An arginine on a target strand is the landmark of this site: the antibody's heavy CDR3 runs along its backbone, while light-chain residues meet its side chain. The target is a plastocyanin-like domain-containing protein from a Chloroflexota bacterium, and the binder is an antibody Fv.

Target sequence: MSLHDSDPVFPAWIDVGTGATVRWTNYGSAPQILRSGTPERPRPFFTAWIPPDASFSYTFTRTGTFEFFLQAHPEVQGKVTIR

Starting Fv: VH: QVQLVQSGAEVKKPGSSVKVSCKASGGTLSNYPVGWVRQAPGQGLEWVGSVIPVYDKTNYARKFQGRVTITADKSSNIAYMELTSLRFEDTAVYYCARLPDATNRIVIRVEGIDTDVWGQGTTVTVSS VL: QSALTQPPSASGSPGQSVTISCTGTYNDGRRMKLVSWYQQHAGKVPKLMIFEVSYRASGVPDRFSGSKSGNTASLTVSGLQAEDEADYYCSSFDLSKLYEVFGGGTKLTVL

Modelled complex:
């Protein structure tokens, strides 16, 4: 069995304290756009263009749950819970 | 830190089955890939298969297809590997490992926190 | 038969540097980007030393370093010490296939 770009993917559920820095690294061959929120409700906390081999980091300073998704692959979703 | 604690050693006869458990404490398995790796005496590390508990998605090494089942119980934070039709060459130490949190082609890390952790190993001996 | 090739052995004297190579079949560069290195002393569980090619795991001294060039990853152990004598395995994790492969291992001997 293999995972394809179009397969439903597991949410990345990250549960950390305030002040944590999360790093997304693109190991794929195509650039990706990482957006906060969900595909149905994008949020304005971050939008990042991440080309192959590049990273985007974001430091969470407020408590809450912050969703994210890939614009070109909106089935690729996750969330960060900040306590 | 997360710790993975595996079930105890097993002595089995050829043709039987074994089910090894891997329980996480101090963290969760549910949204991480959990891999199973074995090491026969005097041999290197060999991947058996993996599961992503939240989606119950699995993949197995070709040589174990049809004989291995890897599962996870998200509520209890336990992963399992069951290997059937045991052969003498299945004698090995079996390890579980929590792999990095990832979505598709993006790897996600929290700075300062290690997510890769291995269990202590479970010796499975197949003898008649 | 691993898709990752390591030399079966390596050696060095205390204080020297040793580099262990890990060469993969390269149809998809992603595998070589998620290279990990494990140290295993006899009778012990494997210990993660390096992940994502070059990042050191917690508590790993900086004399352990990782790098990659093309489809070959390298683990360098500088300032070699007696306790570095162990087996070293590289691995590559394929995120799209949920599948991992290990090199055959390198026995490092400290002379």
């Amino acid at each position: 069995m293999s995972l394809h770009d179009s397969d439903p993917v597991f949410p990345a559920w990250i549960d950390v304290g305030t002040g944590a820095t999360v790093r997304w690294t693109n190991y794929g061959s195509a650039p990706q756009i990482l957006r906060s929120g969900t595909p149905e409700r994008p949020r304005p906390f971050f939008t990042a263009w991440i080309p192959p081999d590049a990273s985007f980091s974001y430091t969470f300073t407020r408590t809450g749950t912050f969703e994210f998704f890939l614009q070109a692959h909106p089935e690729v979703q996750g969330k960060v819970t900040i306590r | 830190q997360v710790q993975l604690v595996q079930s105890g050693a097993e002595v089995k006869k050829p043709g039987s089955s074994v089910k090894v458990s891997c329980k996480a404490s101090g963290g969760t398995l549910s949204n991480y890939p959990v891999g199973w790796v074995r090491q026969a005496p005097g041999q290197g590390l060999e991947w058996v298969g993996s599961v992503i508990p939240v989606y119950d998605k699995t993949n197995y090494a070709r040589k174990f297809q049809g004989r291995v089942t890897i599962t996870a119980d998200k509520s209890s934070n336990i992963a399992y590997m069951e290997l059937t039709s045991l052969r003498f060459e299945d004698t090995a130490v079996y390890y579980c490992a929590r792999l990095p949190d990832a979505t598709n082609r993006i790897v996600i890390r929290v700075e300062g926190i290690d997510t890769d952790v291995w269990g202590q190993g479970t010796t499975v001996t197949v003898s008649s | 038969q691993s898709a990752l090739t390591q030399p079966p052995s390596a050696s060095g004297s205390p204080g020297q540097s040793v580099t262990i190579s890990c060469t993969g079949t390269y149809n998809d560069g992603r595998r070589m980007k998620l290279v990990s290195w494990y140290q295993q002393h006899a009778g012990k569980v494997p210990k993660l030393m390096i992940f994502e090619v070059s990042y050191r795991a917690s508590g790993v001294p900086d004399r352990f370093s990782g790098s990659k060039s093309g489809n070959t990853a390298s683990l360098t152990v500088s300032g070699l010490q007696a306790e570095d004598e162990a087996d070293y395995y590289c691995s590559s994790f394929d995120l799209s296939k949920l599948y991992e492969v290990f090199g055959g291992g390198t026995k490092l001997t400290v002379l």

All structures and binding outcomes here are computed, and none has been tested by experiment. Numbering is sequential along each chain. Binder residues are marked heavy or light, and unmarked residues are the target's. Each mutant is made from and compared with the template, the best design so far.

## Heavy R109A + light K33N

Heavy R109 pairs backbone to backbone with R23 and rests against it, while light K33 lies on Y27 and forms a salt bridge with D53. The mutant is predicted to bind far more loosely than the template. It has no reliable pose, and either the lost packing or the lost charge pair could be responsible.

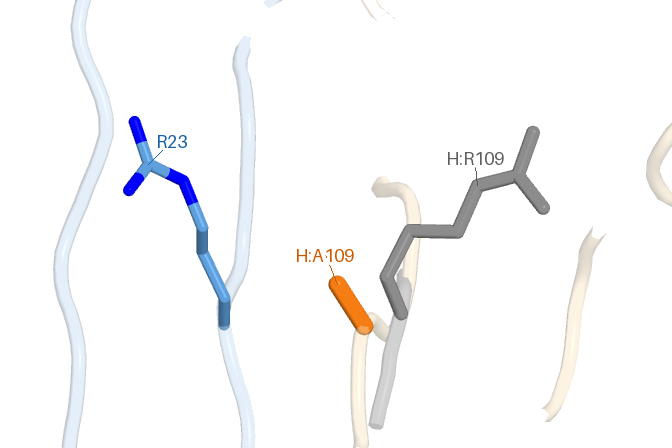
Heavy R109A beside R23, with the old side chain gray, the new one orange and the target blue. Each close-up shows one of several predicted models, with close polar atoms joined by dashes; the discussion ignores those that don't recur across predictions.

## Heavy V110Y + light K33R

Heavy V110 sits against V16, and light K33 is the partner of D53. Under this pair, the interface is predicted to become much weaker. The model cannot place the Fv with confidence. Arginine keeps the positive charge, so crowding by the tyrosine ring is the likelier cause.

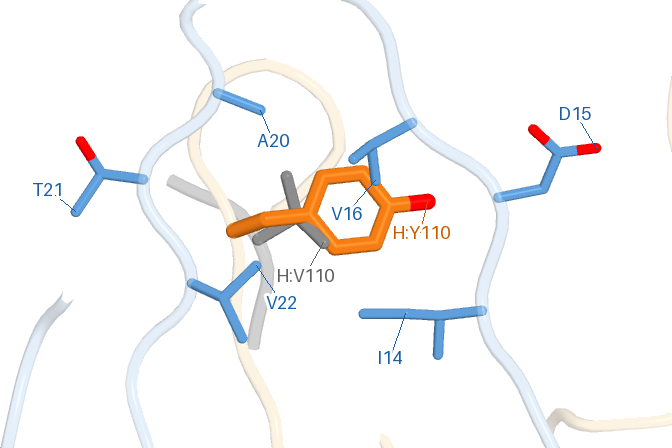
Heavy V110Y among I14, V16, A20 and V22.

## Heavy V110M + light S96T

Heavy V110 contacts V16, whereas light S96 only grazes S2 and L3. The predicted binding call is a large loss, with no dependable pose. Methionine is longer than valine and lacks its strand-favoring branch, which may matter more than a small replacement at the rim.

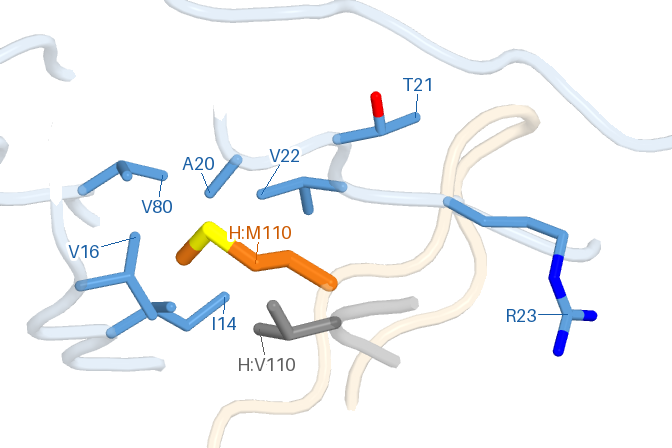
Heavy V110M laid onto the template's pose, near I14, V16 and V22.

## Heavy N31M + heavy V110L

Heavy N31, in CDR1, leans on W13, and heavy V110 on V16. Binding is expected to be far looser than the template's. No convincing complex emerges. Even leucine may fit poorly beside V16, though the methionine could also be at fault.

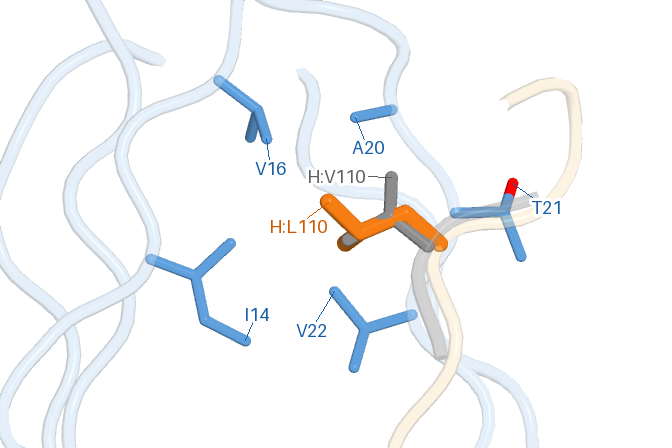
Heavy V110L near I14, V16 and V22.

## Heavy D101Q + light Y55R

Heavy D101, in CDR3, touches A12, and light Y55, in CDR2, lies against R23. With these replacements, the interface is expected to become stronger, and the mutant becomes the template.

Heavy Q101 reaches W13, packing against it and hydrogen bonding to its backbone. Light R55 still contacts R23, despite their like charges. Heavy E111 gains a hydrogen bond to S57, and light K33 loses its packing against D53. The longer, neutral glutamine plausibly drives the gain, but it is not tested alone.

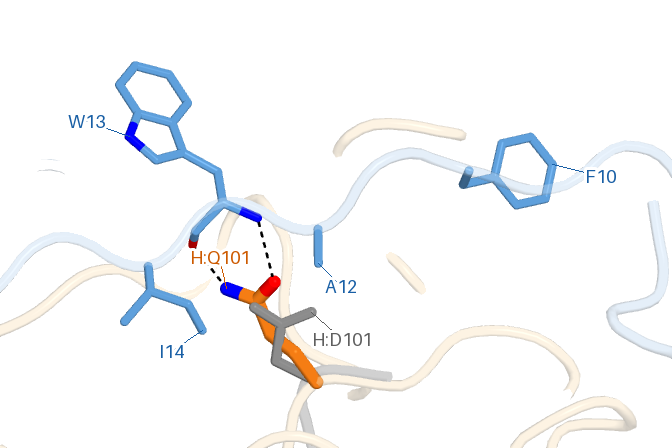
Heavy D101Q with F10, A12, W13 and I14.

## Heavy S30R + heavy N104G

Heavy S30 has no lasting contact, and heavy N104, in CDR3, rests on D5. The computed binding call is a large gain, so both replacements enter the template.

Heavy R30 only brushes W13, and heavy G104 skims V9 and V76. The larger change is next door: heavy T103 now hydrogen bonds to the backbones of F10 and Q77 and packs against A12, while heavy R105 lets go of H73. Glycine's flexibility may let the loop settle closer to the target.

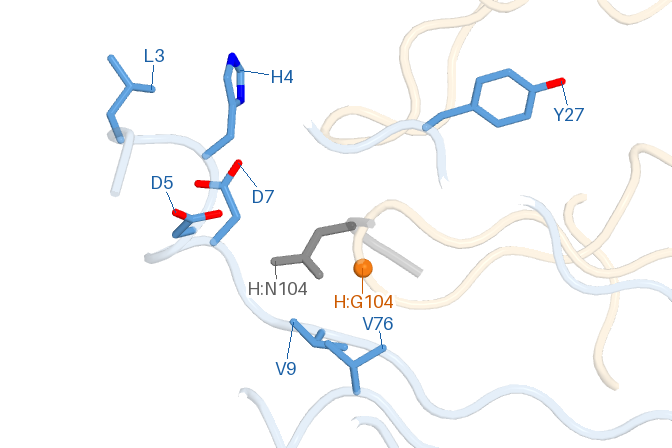
Heavy N104G near D5, D7, V9 and V76.

## Heavy G104V + heavy R109K

Heavy G104 lightly touches V9 and V76, and heavy R109 pairs with the backbone of R23, close to its positive charge. The mutant is predicted to bind far more loosely, and its pose is uncertain. Branched valine may prevent the bend that glycine allows, while lysine leaves the repulsion unresolved.

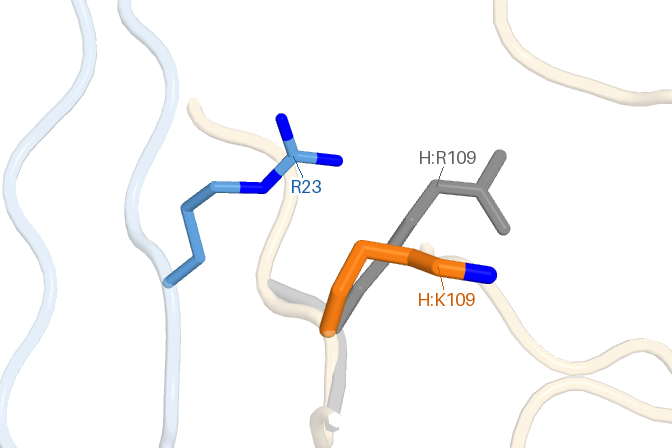
Heavy R109K beside R23.

## Heavy Y32L + heavy V110M

Heavy Y32 just reaches I14, and heavy V110 packs against V16. Under these replacements, the modelled interface becomes much weaker. No pose is trustworthy. The same result now accompanies heavy M110 with different partners, which points toward the methionine without proving it.

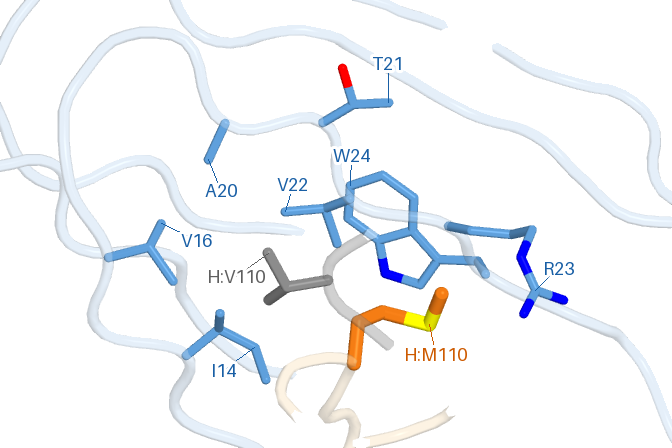
Heavy V110M laid onto the template's pose, near I14, V16, V22 and W24.

## Heavy Y55F + heavy I108T

Heavy Y55, in CDR2, covers F10 and P11 and hydrogen bonds to the P11 backbone. Heavy I108 nestles among I14, W24 and F68. The predicted call is a large loss of binding.

Heavy F55, lacking the hydroxyl, keeps only its packing on P11. Heavy T108 retains I14 and W24 and hydrogen bonds to the latter, but no longer reaches F68. Heavy Q101 and heavy T103 also lose packing. The new polar bond seems poor payment for a less well filled hydrophobic patch.

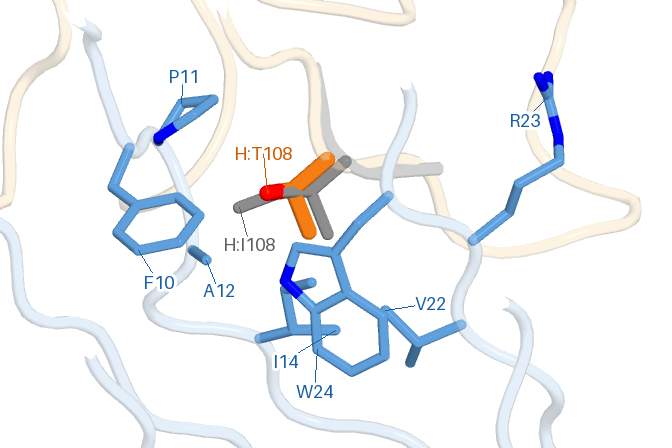
Heavy I108T near I14, V22 and W24.

## Heavy Y55L + heavy V110L

Heavy Y55 holds F10 and P11, and heavy V110 meets V16. This mutant is expected to be a looser binder than the template.

Heavy L55 touches only F10. Heavy L110 still contacts V16, but the pose shifts: heavy K57 leaves F10, and light K33 loses its bonds to G28 and D53, although light E52 gains one to T25. Leucine can thus be accommodated beside V16, perhaps at the cost of moving the Fv. The missing tyrosine probably contributes too.

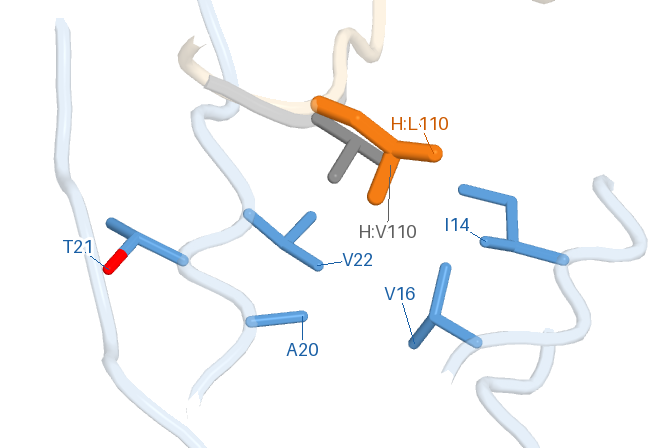
Heavy V110L with I14, V16, A20 and V22.

## Heavy R30S + heavy G104Y

Heavy R30 grazes W13, and heavy G104 grazes V9 and V76. With this pair, the interface is predicted to weaken.

Heavy S30 again makes no lasting contact. Heavy Y104 packs against D7, H73 and V76, and heavy R105 gains a salt bridge with D7, but heavy T103 loses its bond to Q77. A side chain here may hold the loop away from its best position, though the loss of heavy R30 could also count.

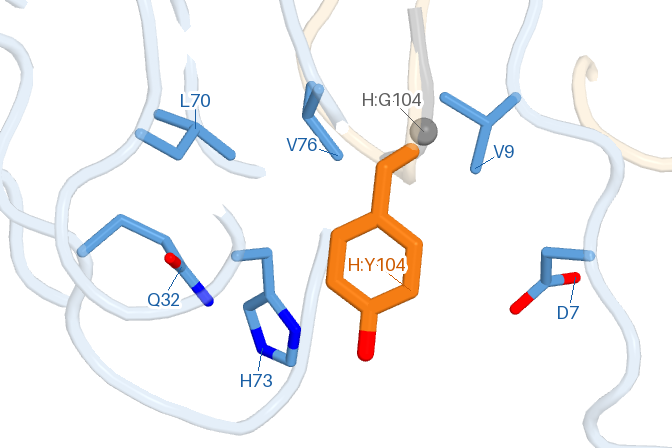
Heavy G104Y near D7, H73 and V76.

## Heavy I106H + light R55Q

Heavy I106 fits against W24, N26 and L70, and light R55 lies on R23. The computed binding call is a large loss, and the Fv finds no clear pose. Glutamine removes a like-charge pair, so the likelier problem is a polar ring in a largely hydrophobic seat.

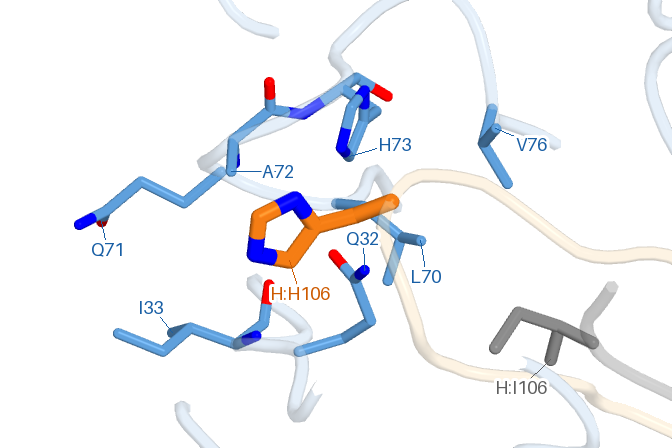
Heavy I106H laid onto the template's pose, near L70, H73 and V76.

## Heavy E111R + light F51L

Heavy E111 pairs with the backbone of T21 and hydrogen bonds to S57. Light F51, in the framework, is in slight contact with R23. Predicted binding is far looser, with no credible pose. The charge reversal adds another positive group near R23, which may be more than the site tolerates.

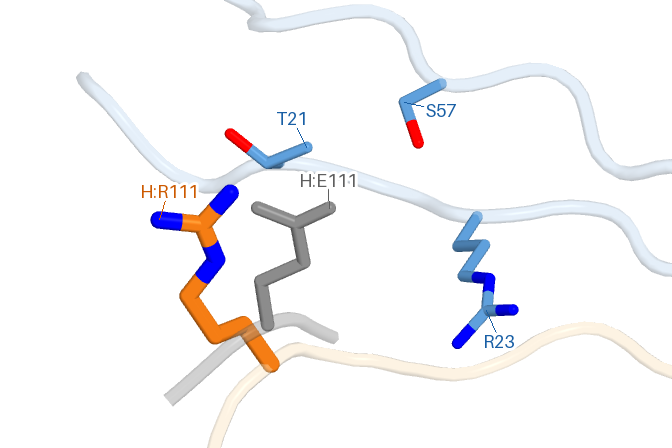
Heavy E111R with T21, R23 and S57.

## Heavy R105Y + heavy I108D

Heavy R105 touches H4 and G28 and pairs with the backbone of Y27, while heavy I108 sits among I14, W24 and F68. Under these replacements, the interface is expected to become much weaker. The complex cannot be modelled confidently. Burying an aspartate among hydrophobic residues is probably costly, whatever the tyrosine does.

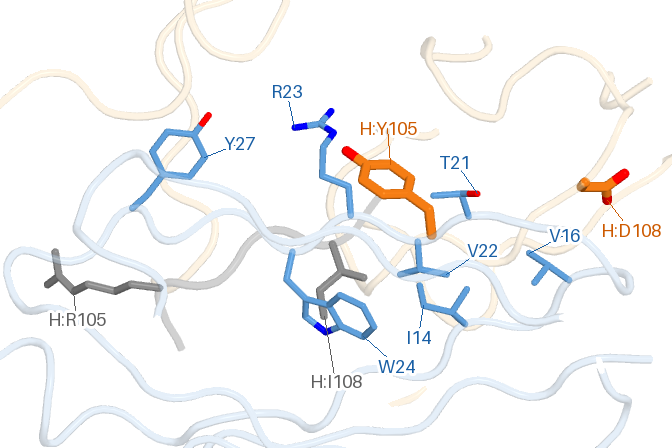
Heavy R105Y + heavy I108D laid onto the template's pose, with I14, V22, W24 and Y27.

## Light K33E + light R55G

Light K33 packs on Y27, bonds to the backbones of Y27 and G28, and bridges to D53. Light R55 contacts R23. The predicted binding call is essentially no change, and the template is kept.

Light E33 only brushes Y27, light G55 loses contact, and light K97 gains a salt bridge with D7. That bridge and relief of the repulsion at R23 may offset the losses. The D53 bridge appears dispensable, which shifts suspicion to the heavy replacements that earlier accompanied light K33N and light K33R.

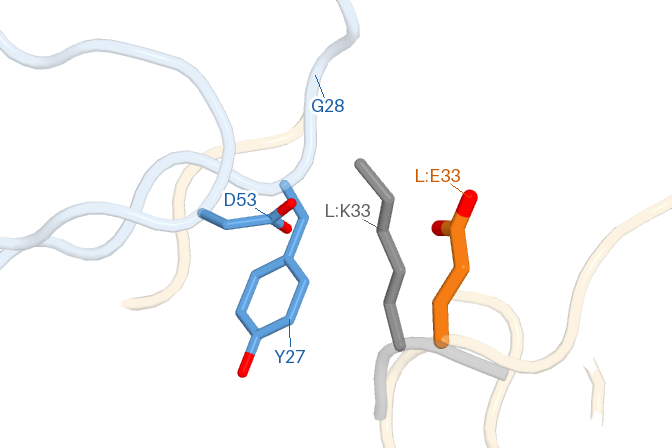
Light K33E with Y27, G28 and D53.

## Heavy V54A + heavy R109Y

Heavy V54 has no persistent contact in the template, and heavy R109 pairs with the backbone of R23 while their positive charges lie close. The mutant is predicted to bind more tightly and becomes the template.

Heavy A54 is also out of contact. Heavy Y109 keeps the backbone pairing and packs against R23. Heavy R105 gains a salt bridge with D7, and light E52 a hydrogen bond to T25. Tyrosine is the probable contributor, offering arginine a broad neutral face that neither alanine nor lysine provides.

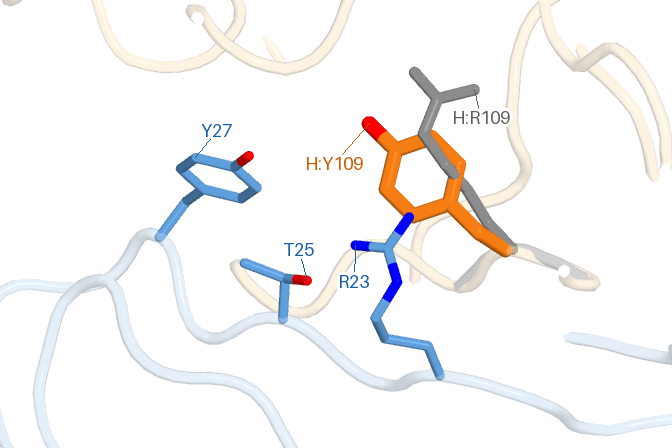
Heavy R109Y with R23, T25 and Y27.

## What the target wants

The best design carries heavy S30R + V54A + D101Q + N104G + R109Y and light Y55R. It has a confidently modelled interface and is predicted to bind far better than the starting Fv.

Final Fv: VH: QVQLVQSGAEVKKPGSSVKVSCKASGGTLRNYPVGWVRQAPGQGLEWVGSVIPAYDKTNYARKFQGRVTITADKSSNIAYMELTSLRFEDTAVYYCARLPQATGRIVIYVEGIDTDVWGQGTTVTVSS VL: QSALTQPPSASGSPGQSVTISCTGTYNDGRRMKLVSWYQQHAGKVPKLMIFEVSRRASGVPDRFSGSKSGNTASLTVSGLQAEDEADYYCSSFDLSKLYEVFGGGTKLTVL

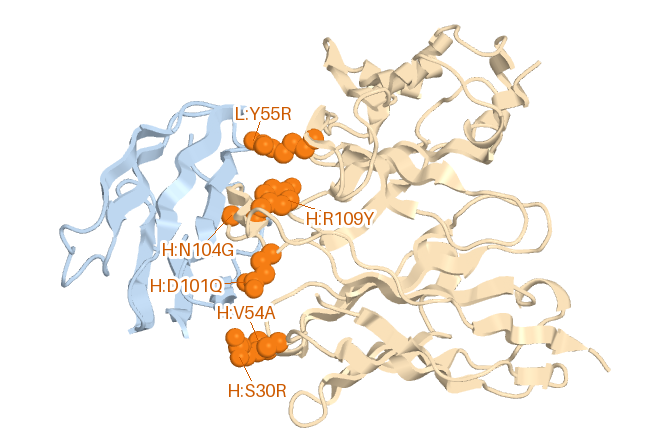
The whole final complex, with the target pale blue, the binder pale orange and the changed side chains as orange spheres.

The predictions favor a heavy CDR3 that pairs as a strand with T21, R23, T25 and Y27. Its hydrophobic side wants branched aliphatic residues: heavy I106 against W24 and L70, heavy I108 against I14, W24 and F68, and compact heavy V110 against V16. Around R23, they favor aromatic heavy Y109 and acidic heavy E111 and light E52. Along F10 to W13, they favor side chains that hydrogen bond to the backbone, namely heavy Y55, Q101 and T103, with heavy G104 probably helping the loop to seat.

The replacements to avoid are polar or charged residues at heavy 106 and 108, anything larger than valine at heavy 110, bulk at heavy 104, loss of the heavy 55 tyrosine, and a positive charge at heavy 111. Light 33 and 55 look more forgiving. Since every mutant pairs its replacements, these preferences for single positions remain inferences.